Engineer: The target is a KTSC domain-containing protein from Marinobacter, with this sequence: MKEHEIRARREENRVDSVKIVRSPSNAHEWVILFKDIEGKTFFLISDDDHVCSYPNLDATVEALDALGFARAEVLF

The starting minibinder is: NEEEEEEEERILRNILFALLEFLLNNEKPNKKEFEEYYKKILRVVKGSKKKIKKIKKSLRQIARILEAFGKPEKLKLFREFRKSFDEEVN

Co-folded model of the target and the binder:
């Protein structure tokens, strides 16, 4: 799900939860998973159709803050 | 060569993300769909101990995510998938 799509769903109160997990493809990176109110889970996707991955938690949190999320759950 | 290996790593990365998304969103995954992911991974890693070792780590991480999301039925199916993968690559 791209940034503009998830931002719109957040504003409509259609995002149930946000989880930060270690990337299954690279344990040194983090990815963001959104769950909507219908129970569907989506990755945050870049404009070039790649799953957004981050080198550390600081960058991951900054990306969520820019999208307007107030909280997230980190799964180690 | 390096270009071919980079392309294979991108393919594996995309397969792993697609597999995780499939497992998180499909309450009762079709065995055929599950087998499609298995075949895709095997095709890319076959003959490479390095890629097989990396994939085993990745599958373990997917299992941890499924456990944390409270998906016991999917975790059971995924463990069967991991067992089949281990048997094929040994």
């Amino acid at each position: 799900m791209k940034e503009h799509e998830i931002r719109a769903r957040r504003e409509e109160n259609r995002v149930d939860s946000v989880k930060i997990v270690r990337s299954p493809s690279n344990a040194h990176e983090w990815v963001i998973l959104f769950k909507d109110i219908e129970g569907k889970t989506f990755f945050l996707i870049s404009d070039d159709d790649h799953v957004c991955s981050y080198p550390n938690l600081d960058a991951t949190v900054e990306a969520l803050d820019a999208l307007g999320f107030a909280r997230a759950e980190v799964l180690f | 060569n390096e270009e071919e290996e980079e392309e294979e790593e991108r393919i594996l990365r995309n397969i792993l993300f697609a597999l995780l998304e499939f497992l998180l969103n499909n309450e009762k995954p079709n065995k055929k769909e599950f087998e499609e992911y298995y075949k895709k991974i095997l095709r890319v890693v076959k003959g490479s101990k390095k890629k097989i070792k990396k994939i085993k780590k990745s599958l373990r991480q997917i299992a941890r995510i499924l456990e944390a999301f409270g998906k016991p039925e999917k975790l059971k199916l995924f463990r069967e998938f991991r067992k089949s993968f281990d048997e094929e690559v040994n």

How does it sit?

Analyst: All structures and binding effects here are computational estimates, which experiments would have to confirm. Binder helix 1 lays Phe17, Leu20 and Leu24 across a patch including the target's Pro24, Leu33 and Phe43, while its Asn25 hydrogen-bonds to the backbone of target Thr41. Helix 3 runs past target Pro24, Val21 and Leu75. Each step is compared with the incumbent, the best design so far.

Engineer: What about glycine in place of Leu16 and lysine in place of Leu24? Those leucines touch target Ser25, and target Leu33 and Thr41, respectively.

Analyst: The step is computed to be highly unfavorable, and no reliable bound arrangement emerges. Glycine may loosen the helix and lysine brings charge to a nonpolar contact, but their effects can't be separated.

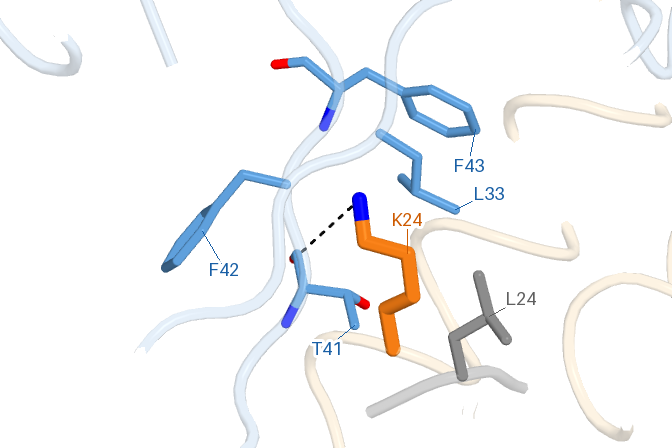
Lysine in place of Leu24 near target Leu33, Thr41 and Phe43, with the old side chain gray, the new orange and target residues blue. Only one of the repeated predictions is pictured each time, with dashes for its possible hydrogen bonds; the text follows the consensus of the predictions, so the two can differ.

Engineer: Ser58 hydrogen-bonds to the backbone of target Pro24. What if it becomes glycine?

Analyst: The score is essentially level, so the incumbent stays. Gly58 only grazes Pro24, while binder Gln61 gains contact with target Arg22. The serine's bond seems dispensable.

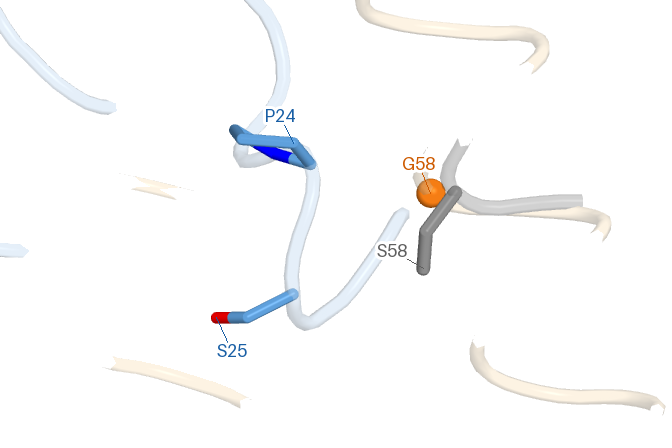
Glycine in place of Ser58, with target Pro24 and Ser25.

Engineer: Suppose lysine again replaces Leu24, against target Leu33 and Thr41, and glutamine replaces Ile62, which rests on target Pro24?

Analyst: That is far inferior by the score, with no dependable docking. Both swaps make hydrophobic contacts polar, and burying either is probably costly.

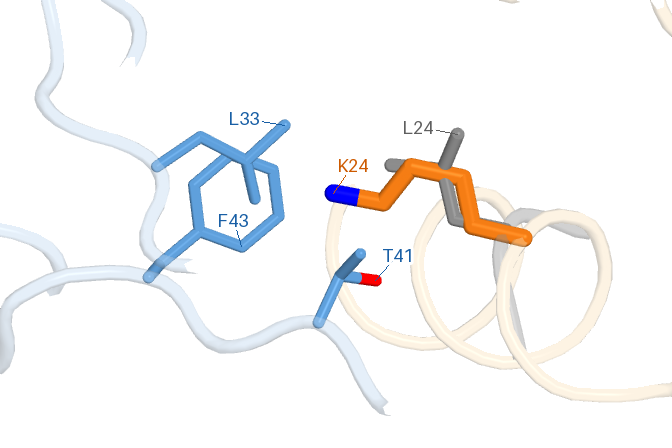
Lysine in place of Leu24, with target Leu33, Thr41 and Phe43.

Engineer: And serine in place of Asn25, with tyrosine in place of Gln61? The asparagine touches target Lys40 and bonds to Thr41; the glutamine touches target Pro24 and bonds to Arg22's backbone.

Analyst: The pair is computed to be strongly unfavorable. Binder Ser25 has no lasting partner, perhaps being too short, and Tyr61 lies against target Ala27 instead. Either loss could be responsible.

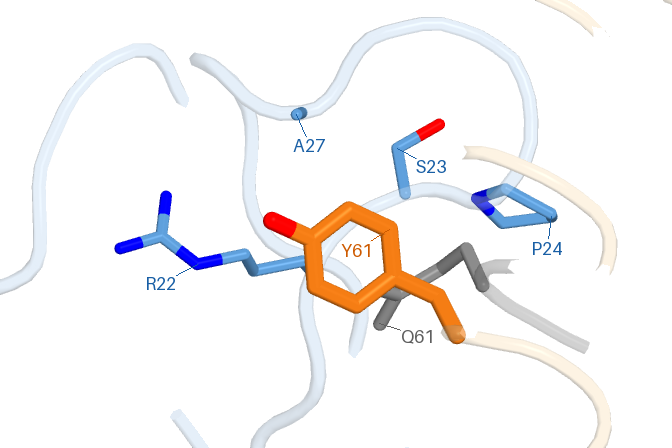
Tyrosine in place of Gln61, with target Arg22, Pro24 and Ala27.

Engineer: Lys71 sits in a loop, making no consistent target contact. How does methionine fare there?

Analyst: It is superior by the score and joins the incumbent. Met71 also stays off the target, and binder Arg13 and Gln61 lose their bonds to the backbone of target Val51 and Arg22. The contacts don't explain the gain.

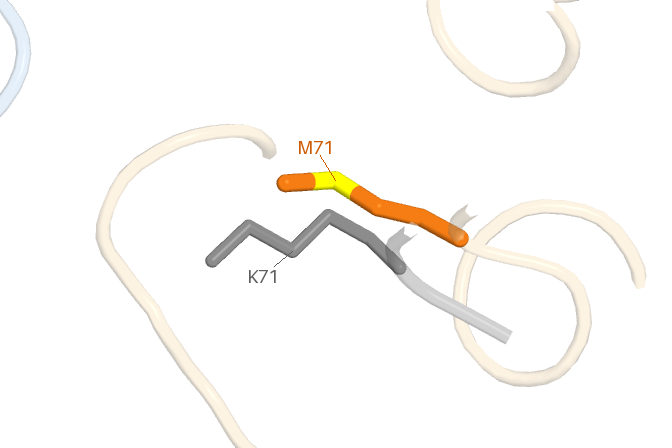
Methionine in place of Lys71, with no target residue near enough to draw.

Engineer: Arg64 now just brushes target Phe76. What does histidine in its place do?

Analyst: It is computed to be neutral and isn't kept. His64 leans on Phe76 and hydrogen-bonds to its backbone, so added contacts needn't improve a design.

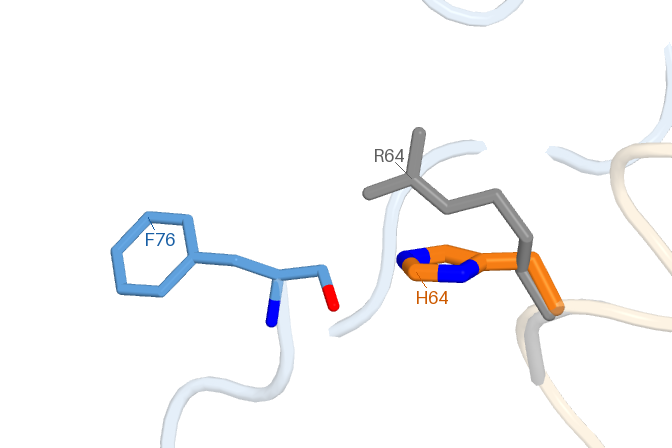
Histidine in place of Arg64, with target Phe76.

Engineer: What about arginine in place of Ile65, which sits against target Val21?

Analyst: That is inferior by the score. Arg65 only skims target Val21, Arg22, Leu75 and Phe76. A long, charged chain probably fits poorly on this mostly nonpolar surface.

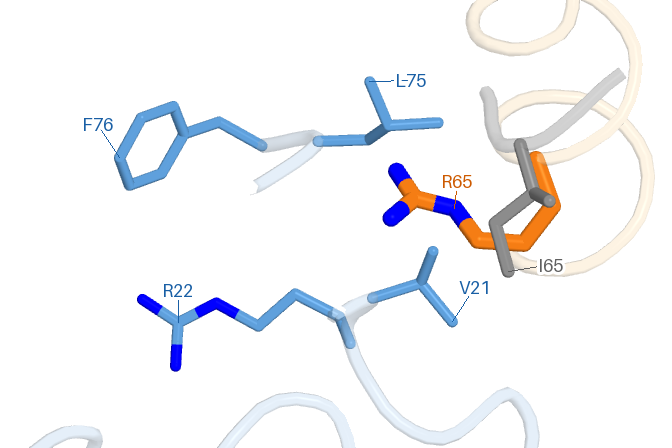
Arginine in place of Ile65, with target Val21, Arg22, Leu75 and Phe76.

Engineer: Leu20 touches target Pro24 and Phe43, and Ile62 shares that proline. What if they become tyrosine and lysine, respectively?

Analyst: The step is computed to be very unfavorable, and the binder's placement becomes uncertain. Extra bulk, buried charge or both may spoil the fit around the proline.

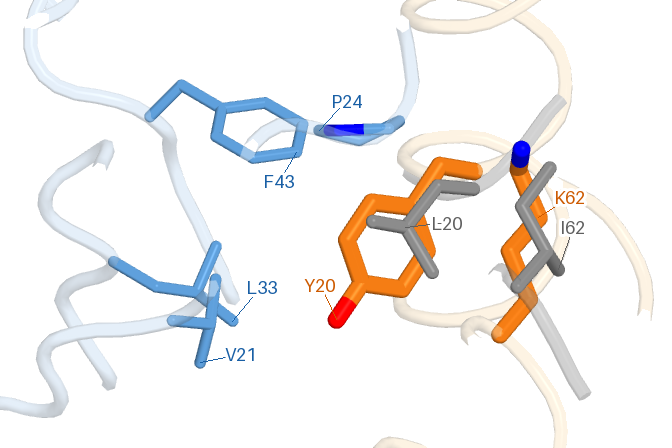
Tyrosine in place of Leu20 and lysine in place of Ile62, with target Val21, Pro24, Leu33 and Phe43.

Engineer: Back at Ile65, on target Val21, how about threonine?

Analyst: The score hardly moves, and isoleucine stays. Thr65 lightly touches target Arg22, and binder Gln61 shifts from target Pro24 to Arg22. Given arginine's result, this position seems to tolerate modest polarity in a compact side chain.

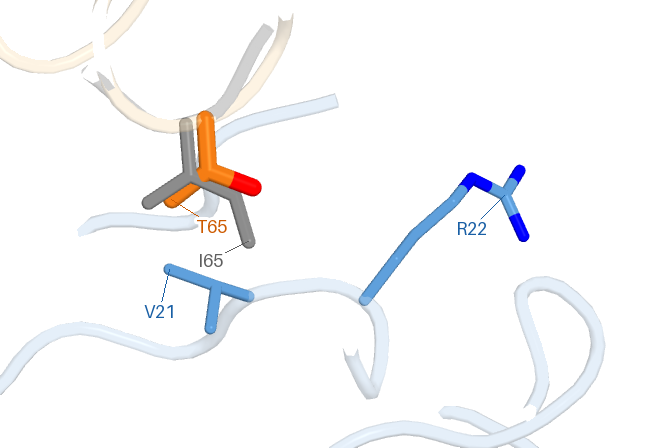
Threonine in place of Ile65, with target Val21 and Arg22.

Engineer: Take aspartate in place of Glu21, which lies on target Phe43, and arginine in place of Ile62, on target Pro24.

Analyst: By the score, that is much inferior. Asp21 scarcely reaches target Thr41 and Phe43. Arg62 keeps the proline contact and bonds to target Arg22's backbone, and binder Lys54 bonds to target Ser25, but binder Gln61 leaves Pro24. New hydrogen bonds apparently can't offset poorer nonpolar fit, though neither swap is isolated.

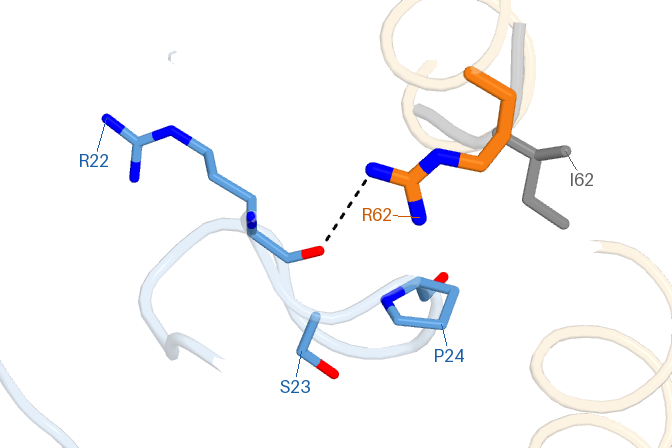
Arginine in place of Ile62, with target Arg22, Ser23 and Pro24.

Engineer: What about lysine in place of Glu36, off the interface in helix 2, and leucine in place of Ala68, which touches target Leu75?

Analyst: Together they are computed to be favorable, and both carry forward. Lys36 remains off the target, while Leu68 meets Leu75, plausibly covering it more fully. Binder Arg13 and Gln61 regain their backbone bonds, though binder Phe69 leaves target Leu33. Neither swap can be credited alone.

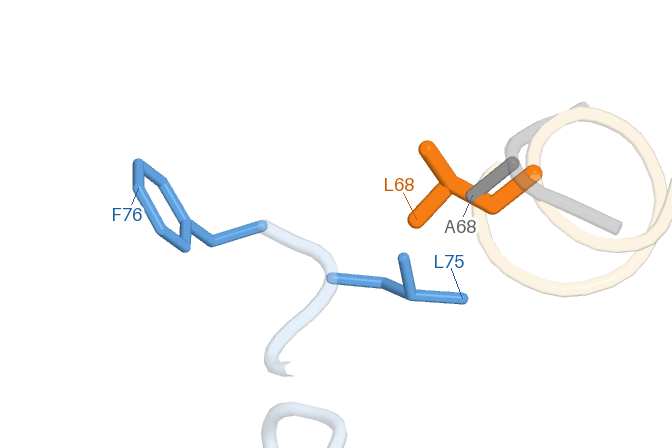
Leucine in place of Ala68, with target Leu75 and Phe76.

Engineer: Arg13 now touches target Ser25, forms a salt bridge with Glu29, and hydrogen-bonds to Ser53 and Val51's backbone. What happens with lysine?

Analyst: It ties with the incumbent, which stands. Lys13 retains only the Ser25 contact. That polar network may contribute little because water competes for the same groups.

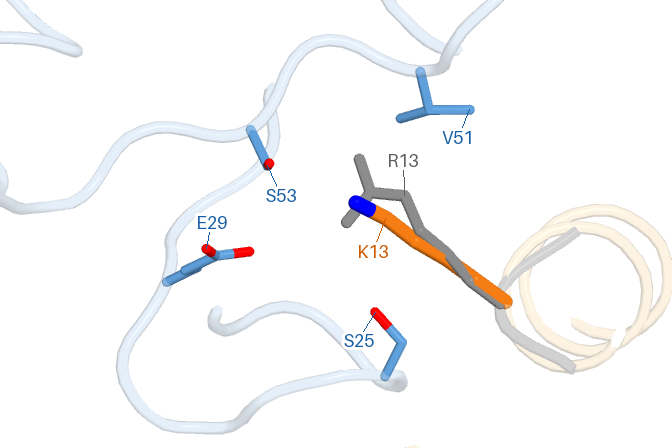
Lysine in place of Arg13, with target Ser25, Glu29, Val51 and Ser53.

Engineer: And combining glycine in place of Ser58 with threonine in place of Ile65, at their contacts with target Pro24 and Val21?

Analyst: The combination is computed to be neutral and isn't adopted. Both new residues touch the target only faintly. Binder Arg13 and Gln61 lose their backbone bonds, but binder Leu16, Phe17 and Gln61 gain contact with target Pro24, Ser25 and Arg22, respectively, which may compensate.

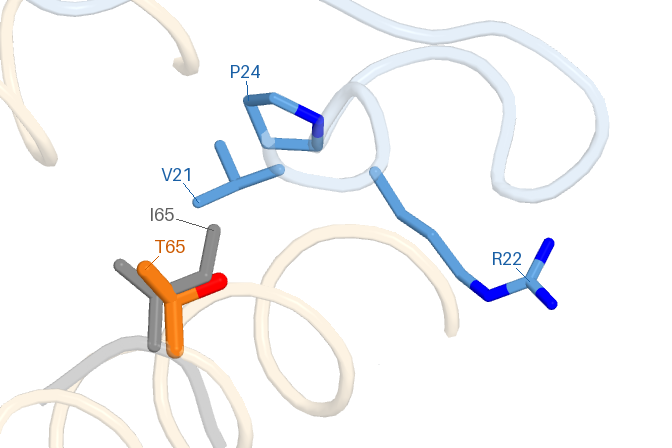
Threonine in place of Ile65, with target Val21, Arg22 and Pro24.

Engineer: Asn25 nestles against target Thr41 and bonds to its backbone. How does glutamine do in its place?

Analyst: It is computed to be sharply unfavorable. Gln25 preserves the bond but loses the close packing. With just one methylene added, the result suggests that this site needs the amide at asparagine's exact reach.

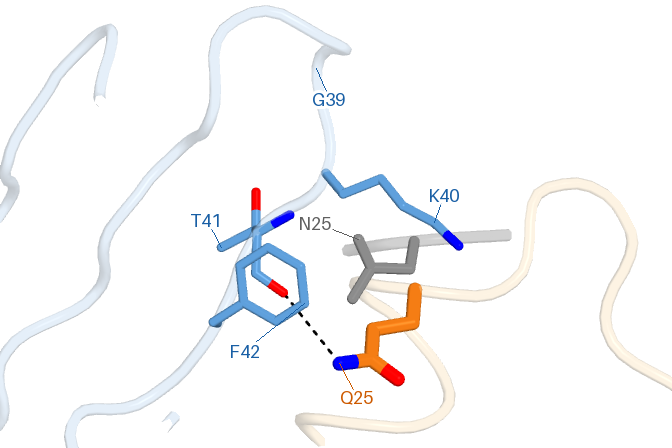
Glutamine in place of Asn25, with target Gly39, Lys40, Thr41 and Phe42.

Engineer: Consider lysine in place of Tyr38, which has no regular target partner, and leucine in place of Phe69, which contacts target Lys19 and Leu75.

Analyst: The design is superior by the score and becomes the incumbent. Lys38 stays off the interface, and Leu69 only brushes target Lys19, Leu33 and Leu75. The aromatic ring seems unnecessary, but the contacts don't account for the gain or show which swap supplies it.

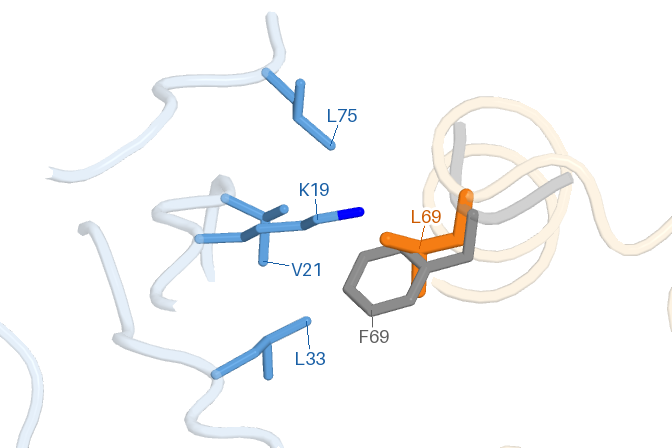
Leucine in place of Phe69, with target Lys19, Val21, Leu33 and Leu75.

Engineer: What if glycine replaces Asn25, at target Lys40 and Thr41, and alanine returns in place of Leu68, at target Leu75?

Analyst: That is inferior by a wide margin in the score. Gly25 loses hold of the target, while Ala68 still touches Leu75 and binder Leu69 settles against target Lys19. Given glutamine's result, I suspect the missing asparagine, though the smaller Ala68 may contribute.

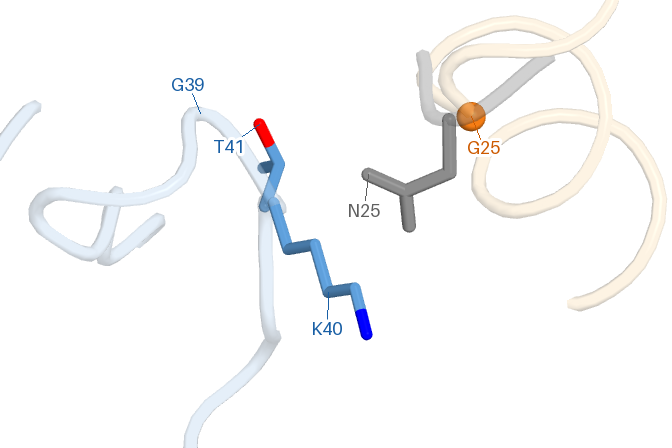
Glycine in place of Asn25, with target Gly39, Lys40 and Thr41.

Engineer: How about alanine in place of Leu24, on target Leu33 and Thr41, with methionine in place of Gln61, which touches target Pro24 and bonds to Arg22?

Analyst: The step is computed to be unfavorable. Ala24 keeps Thr41 but no longer reaches Leu33. Met61 rests against Arg22 and Pro24 without the bond, and binder Ile65 gains contact with Pro24. Uncovering Leu33 is a plausible cost, though the swaps are confounded.

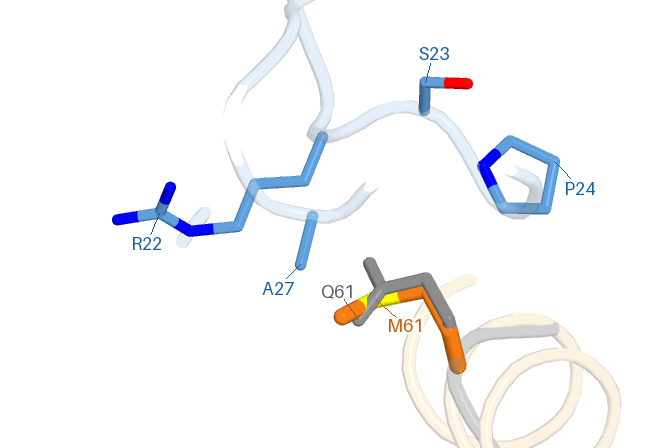
Methionine in place of Gln61, with target Arg22, Ser23, Pro24 and Ala27.

Engineer: Which design is best overall?

Analyst: The incumbent carrying Lys36, Lys38, Leu68, Leu69 and Met71. It is far superior to the start by the score, with a confidently predicted interface: NEEEEEEEERILRNILFALLEFLLNNEKPNKKEFEKYKKKILRVVKGSKKKIKKIKKSLRQIARILELLGMPEKLKLFREFRKSFDEEVN

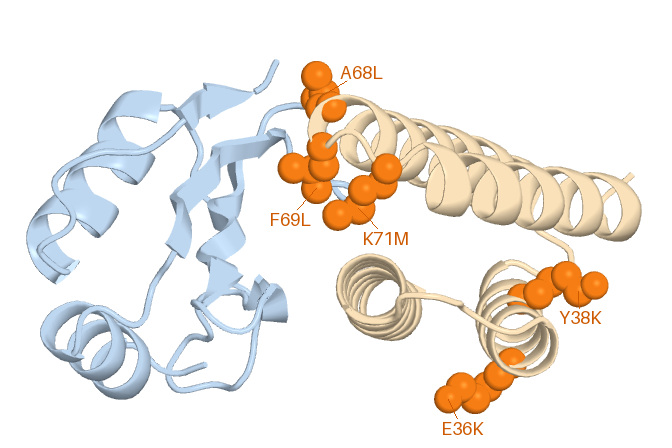
The final complex, target pale blue and binder pale orange, with side chains that differ from the start as orange spheres.

Engineer: So what does this target want from a binder?

Analyst: The predictions favor hydrophobic cover for the target's Pro24, Leu33 and Phe43, supplied by binder Phe17, Leu20, Leu24 and Ile62, although Phe17 is never varied and the others change only in paired swaps. They favor asparagine at binder position 25, fitted against target Thr41, a compact residue at 65 and, tentatively, leucine at 68 against target Leu75. The polar contacts of binder positions 13, 58 and 64 look negotiable. They disfavor charge at binder positions 24, 62 and 65, and lengthening or shortening Asn25.